The target was protein YebE from Vibrio vulnificus.

Target sequence: MAYKVYNDWQGTQPNTGVTEAYNPQDNHHSVLIIKAMIAMAKADGHIDQQEMAQIEQALSEMNADEQVRQLVQQELQKPLDPTDIAKLATSPQQASEIYLASLIIADEQSFMEKAYLQELAKQLQLAPEVIEQLEQQLR

Starting nanobody, numbered sequentially along the chain: QVQLVESGGGLVQAGDSLRLSCAASGRTFLLIGMGWFRQAPGKERERVASIRVRSGSTDYADSVKGRFTISRDNAKRTLYLQMNTLKPEDTAVYYCAARSIYLYEYWGQGTQVTVSS

Folding the sequences together gives this model.
């Protein structure tokens, strides 16, 4: 299934990973996730204190160097464009991850945030039932 | 990438309370859900409680509803399980678990909770 749903805990034995197909140590993918978070944070015209704190927590946890922090500053200054964010996805799995990353930063969904998410989901080619299931993992 | 360390287990008497903690470290910004599971001797591991990281929405096994409360301190990246009115049937190894945006599930090593009659 191209858009696998993440509804159930697998509850397997300790030390048994379900899959290691994606390596989260890859800083490129972490930067992709941070870019999605920044774009979502910009959706209503400014980034609030809580959203900025979440972005800074992510940078700290990945041990971001100056180059990564400069990329983040560049992303903060860019005009919001859901098409540019959607192009970061090279697979249906990454499309789901970008959508979930966008939802992580959003504390409440203002009209502008909902409009951004709707356009992002369209550009990511996510089916409505996949969107509903992804949102349920966070609600 | 994410490490989970449980603490707070021990031996208590029926009717007592106990609070378990789970400290998360590493790239915790990727986490979308956390939970507590338990495994009693000779039984399969079961879900006790779970919490969604963004919404704070919680879910509980029927056997612990009204007695256990899951919570999370986002600033400290710590998950808690408050266990009130403990029964001998609650005796188990309790595991902290977390799920990331990448479908990875992370598990702690477990902490023993023993409730004597």
């Amino acid at each position: 299934m191209a858009y696998k749903v993440y509804n159930d805990w697998q509850g397997t034995q300790p030390n048994t990973g379900v899959t290691e197909a994606y390596n989260p140590q890859d800083n490129h993918h972490s930067v992709l996730i941070i870019k999605a978070m920044i774009a979502m944070a910009k959706a209503d015209g400014h980034i609030d204190q809580q959203e900025m704190a979440q972005i800074e927590q992510a940078l700290s946890e990945m041990n971001a160097d100056e180059q990564v922090r400069q990329l983040v500053q560049q992303e903060l200054q860019k005009p919001l464009d859901p098409t540019d964010i959607a192009k970061l996805a090279t697979s249906p799995q990454q499309a789901s991850e970008i959508y979930l990353a966008s939802l992580i930063i959003a504390d409440e969904q203002s009209f502008m945030e909902k409009a951004y998410l709707q356009e992002l989901a369209k550009q990511l080619q996510l089916a409505p039932e996949v969107i509903e299931q992804l949102e349920q993992q966070l609600r | 990438q994410v490490q989970l360390v449980e603490s707070g287990g021990g031996l208590v008497q029926a009717g007592d309370s106990l609070r378990l903690s789970c400290a998360a470290s590493g790239r915790t910004f990727l986490l979308i859900g956390m939970g507590w599971f338990r495994q009693a001797p000779g039984k399969e591991r079961e879900r006790v409680a779970s919490i969604r990281v963004r919404s704070g929405s919680t879910d509980y096994a029927d056997s612990v509803k009204g007695r256990f409360t899951i919570s999370r301190d986002n600033a400290k990246r710590t998950l808690y399980l408050q266990m009130n009115t403990l029964k001998p049937e609650d005796t188990a190894v309790y595991y902290c678990a977390a799920r990331s945006i990448y479908l990875y599930e992370y598990w702690g090593q477990g902490t023993q909770v023993t409730v004597s009659s």

All structures and changes in binding described here were computed, not measured.

Trial 1 changed F to K at position 29 and I to L at position 32, both in CDR1, and predicted affinity fell sharply. F29 had rested against target A58 and E61, and I32 against target Q137 and L138. The variant could not be placed reliably, leaving the fault unassigned.

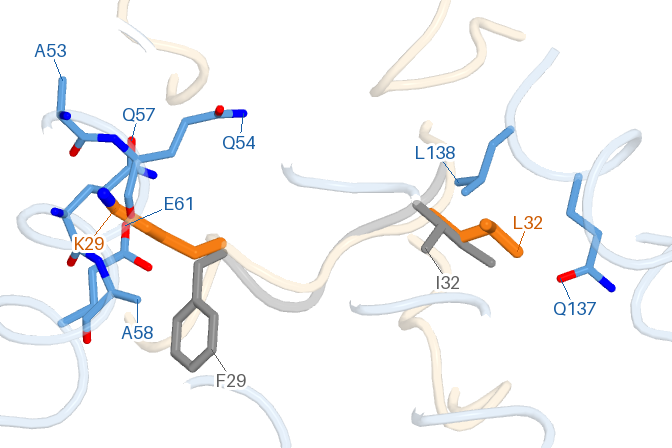
F to K at 29 and I to L at 32, overlaid on the earlier pose near target A58, E61 and L138, with old side chains gray, new ones orange and target residues blue. These views use one predicted model apiece and draw its polar contacts as dashes; the text counts only contacts that most of the models share.

Trial 2, F to R at position 29 alone, was predicted to impair binding severely and yielded no dependable pose. Although arginine might have paired with target E61, this helical surface seemed to prefer an aromatic ring.

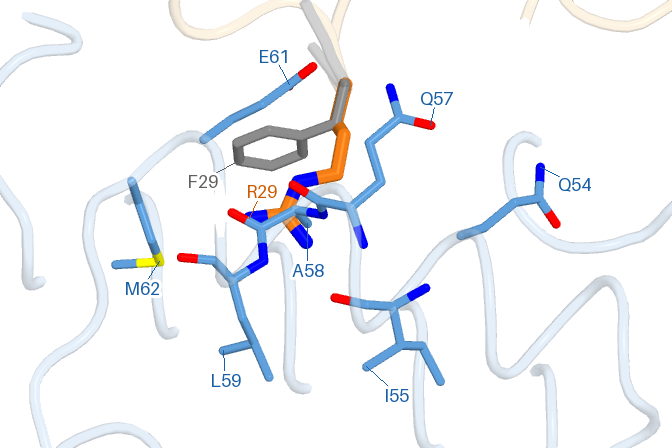
F to R at 29, overlaid on the earlier pose near target A58, E61 and M62.

Trial 3 combined F to I at position 29, I to F at position 32 and I to Q at position 101. Predicted affinity decreased steeply, and the pose was again uncertain. In CDR3, I101 had touched target L100 and A101, nonpolar partners probably ill suited to glutamine, but either CDR1 mutation could also have contributed.

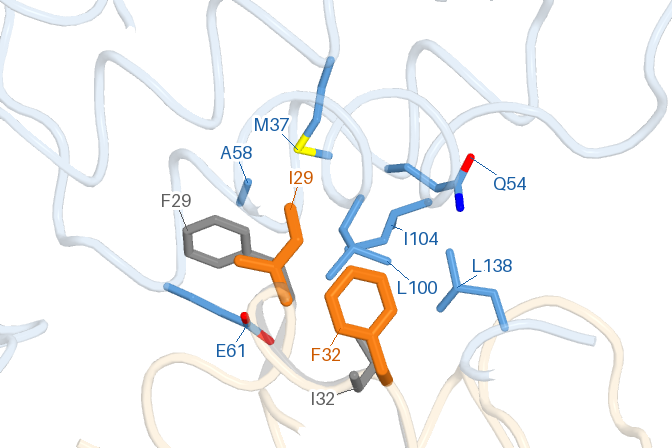
F to I at 29 and I to F at 32, overlaid on the earlier pose near target A58, E61, I104 and L138.

With L to G at position 103 in trial 4, predicted affinity fell. The CDR3 leucine had lain against target Y6. Glycine removed that side chain and may have loosened the loop, though no reliable pose showed this.

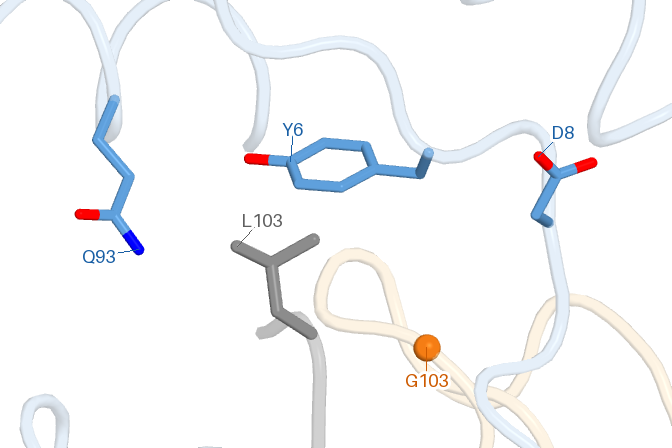
L to G at 103, overlaid on the earlier pose near target Y6, D8 and Q93.

Trial 5, A to V at position 97 and R to F at position 99, was predicted to impair binding. Both original CDR3 residues had touched target W9, and R99 had hydrogen-bonded to the backbone of target Y6 and D8. Crowding around the tryptophan was possible, but the variant's placement was uncertain.

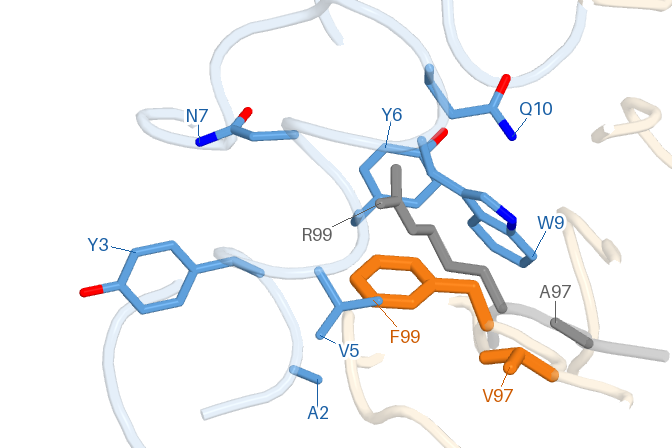
R to F at 99 and A to V at 97, with target Y6, N7 and W9.

In trial 6, R to I at position 52 and S to N at position 57 increased predicted affinity, giving a new best design so far. These CDR2 residues gave up hydrogen bonds to the target's C-terminal backbone. Instead, I52 lay against target L138 and R139, and N57 against R139. Nonpolar contact, with less positive charge near that arginine, may have outweighed the lost bonds.

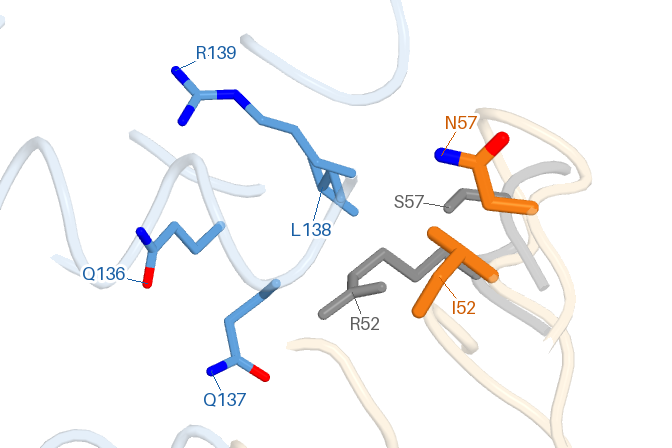
R to I at 52 and S to N at 57, with target Q137, L138 and R139.

Trial 7, R to S at position 27, left predicted affinity essentially unchanged and was not kept. The CDR1 arginine had hydrogen-bonded to target Q25, N27 and S30 and touched M62, whereas serine only grazed target E61. Those bonds apparently added little net benefit.

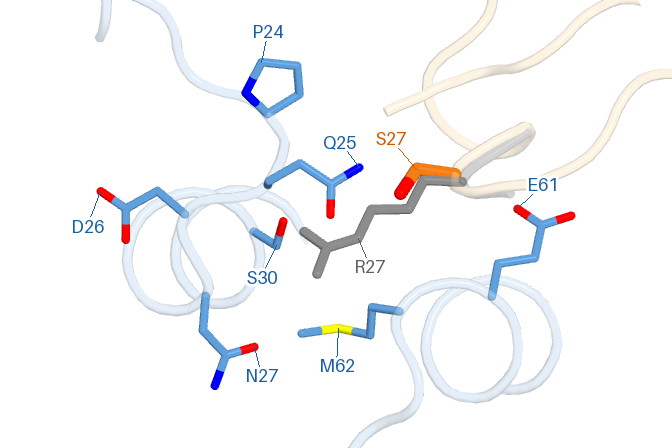
R to S at 27, with target Q25, N27, S30, E61 and M62.

Trial 8 brought together R to S at position 27, F to N at position 29 and Y to R at position 104, and predicted affinity decreased. N29 kept the backbone hydrogen bond to target E61 but lost target M37 and A58, while R104 lost the tyrosine's contact with target P24. Since the serine alone had been neutral, these losses were the likelier causes.

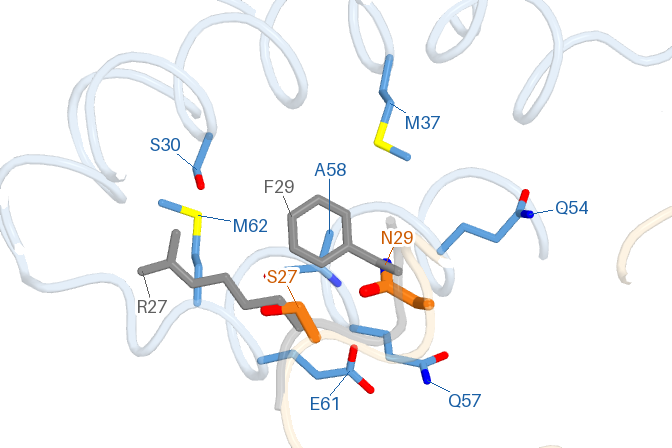
F to N at 29 and R to S at 27, with target S30, M37, A58 and E61.

Trial 9 was R to N at position 27, I to G at position 52 and I to V at position 101. Predicted affinity fell. The asparagine and glycine hardly reached the target, and valine retained target L100 and I104 but lost I33 and A101. All three side chains had shrunk, plausibly leaving the interface underfilled.

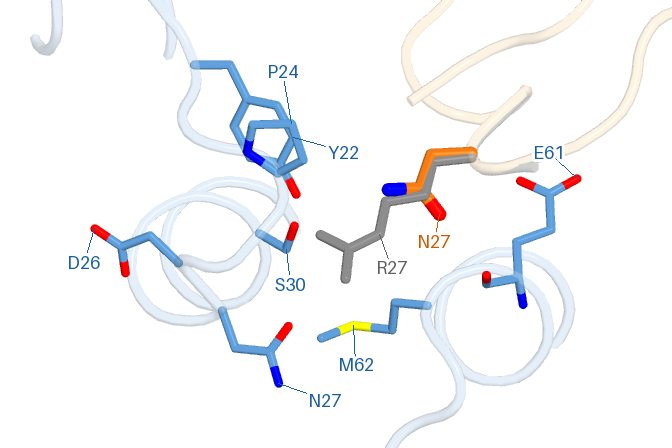
R to N at 27, with target N27, S30, E61 and M62.

Together, I to P at position 32, R to K at position 54 and R to T at position 99 were predicted to impair binding greatly in trial 10. No trustworthy pose emerged. I32 had touched target I104, Q137 and L138, R54 had formed a salt bridge with target E108, and R99 had touched target W9. Proline could also have distorted CDR1.

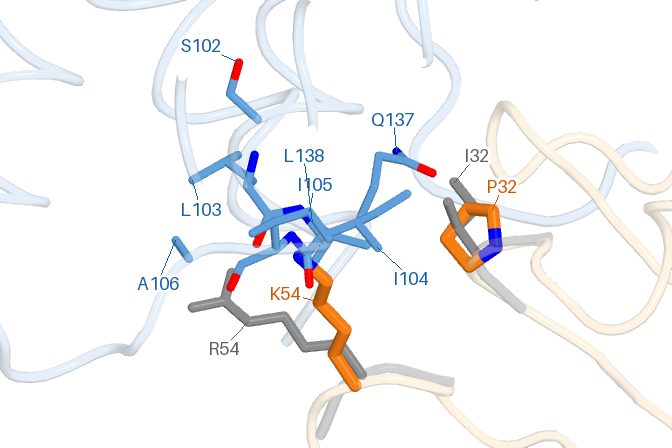
R to K at 54 and I to P at 32, overlaid on the earlier pose near target L103, I104, Q137 and L138.

Trial 11 made R to K at position 54 alone. Predicted affinity rose, and this became the best design so far. The CDR2 lysine gave up the salt bridge to target E108, settled against target L103 and I104, and hydrogen-bonded to the backbone of target A106. Its compact amine probably suited the exposed carbonyls at this helix end. The previous trial's loss therefore pointed to position 32, position 99 or both.

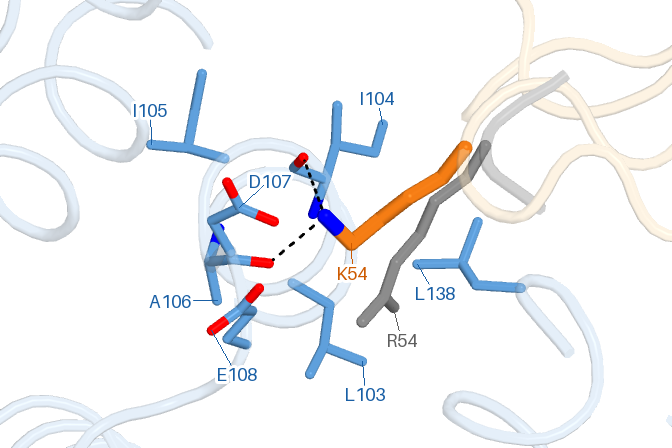
R to K at 54, with target L103, I104, A106 and E108.

In trial 12, R to N at position 27 and I to T at position 101 made predicted affinity fall steeply, with no reliable placement. Because position 27 had tolerated serine, suspicion fell on putting a small polar residue where I101 had met the nonpolar target residues I33, L100, A101 and I104.

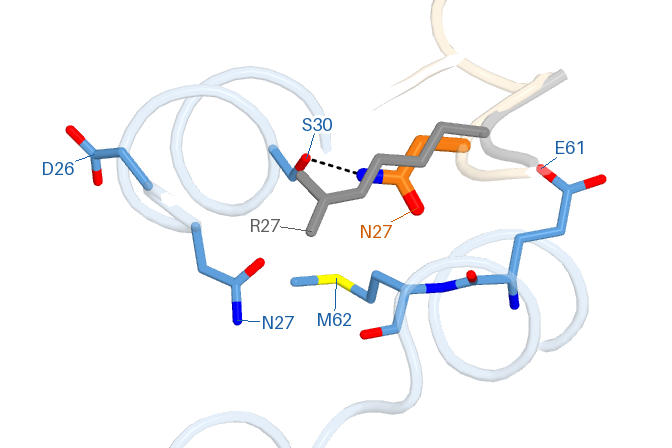
R to N at 27, with target D26, N27, S30 and M62.

Trial 13 changed L to F at position 30, R to A at position 99 and L to I at position 103, and was predicted to impair binding severely. F30 kept target I33 and gained M37. However, A99 lost target Y6 and W9, and I103 exchanged target V5 and Q137 for Q93. The CDR3 losses may have outweighed the CDR1 gain.

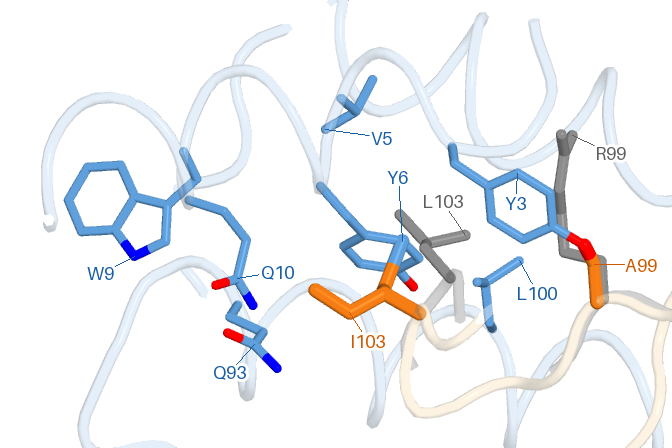
L to I at 103 and R to A at 99, with target V5, Y6, W9 and Q93.

Trial 14, R to K at position 99, Y to S at position 102 and Y to H at position 104, was predicted to improve binding and became the best design so far. K99 kept target W9 but released Y6, S102 kept target E97 but released H29 and I33, and H104 made no lasting contact. Elsewhere, binder F29 gained target S30 and binder I101 gained target E97. Smaller side chains may have let the loops seat better, though the contacts did not clearly explain the gain.

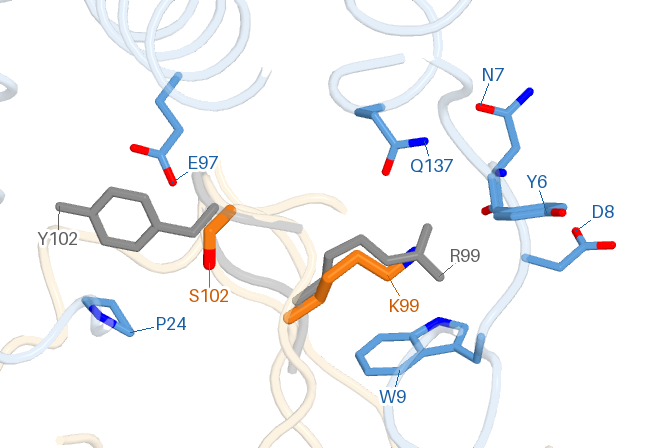
R to K at 99 and Y to S at 102, with target Y6, W9 and E97.

Predicted affinity decreased in trial 15, with F to L at position 29 and A to R at position 97. L29 still touched target A58, but the pose shifted, and binder F37, R97, K99 and E105 were all out of contact with target W9. Arginine was probably too large for the space alanine had left around the tryptophan.

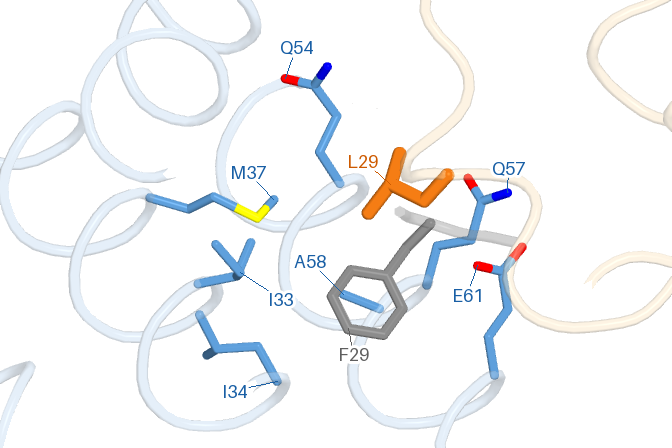
F to L at 29, with target M37, Q57, A58 and E61.

Trial 16 restored two starting residues, I to R at position 52 and S to Y at position 102, and predicted affinity fell. R52 regained backbone hydrogen bonds to target Q136 and R139, and Y102 regained target H29 and I33. Meanwhile, binder F29 lost target S30 and binder I101 lost target L100, suggesting that the added contacts came at their expense.

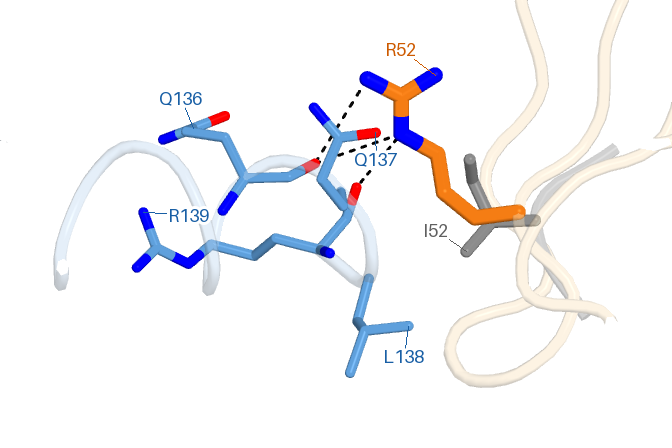
I to R at 52, with target Q136, L138 and R139.

Trial 17, R to Q at position 27 and K to I at position 99, was predicted to impair binding. Q27 held only target S30 and M62, while I99 touched target Y6 and W9. Binder I32 and L103 both lost target Q137. Given the earlier tolerance at position 27, losing lysine's long, charged side chain was the likelier cause.

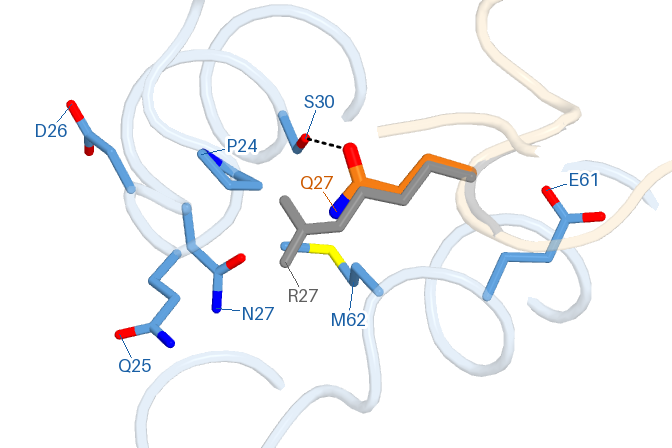
R to Q at 27, with target Q25, D26, N27, S30 and M62.

The best design overall came from trial 14 and carried I52, K54, N57, K99, S102 and H104. Its predicted affinity was far above that of the starting design, and its interface was modelled with confidence.

Final sequence: QVQLVESGGGLVQAGDSLRLSCAASGRTFLLIGMGWFRQAPGKERERVASIIVKSGNTDYADSVKGRFTISRDNAKRTLYLQMNTLKPEDTAVYYCAAKSISLHEYWGQGTQVTVSS

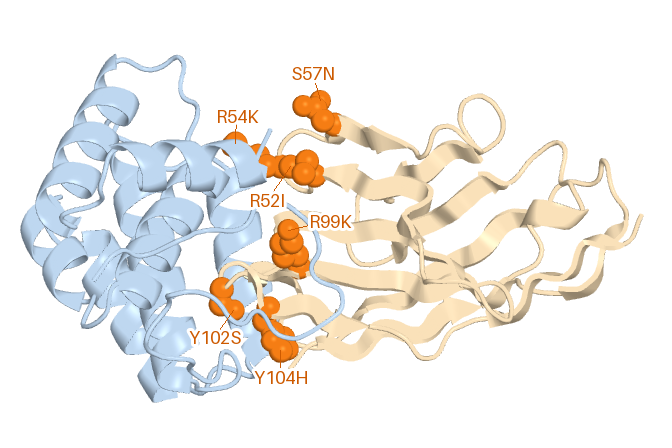
The final complex, with the target pale blue, the binder pale orange and side chains that differ from the start as orange spheres.

The predictions favored nonpolar side chains against the target's helices: F29 on target A58 and E61, I101 on the patch around target L100 and I104, and I32 and I52 beside target L138. Binder L103 was worth keeping, and lysine at binder position 54 suited the target backbone from L103 to A106. Around target W9, they favored a small residue at binder position 97 and a long, positively charged one at 99, alongside binder F37 and E105. Binder position 27 tolerated serine, and the tyrosines at 102 and 104 were dispensable.

They argued against replacing binder F29, shrinking binder I101 or making it polar, and crowding target W9, although most of that evidence came from combined mutations. Additional hydrogen bonds or a salt bridge did not by themselves ensure higher predicted affinity.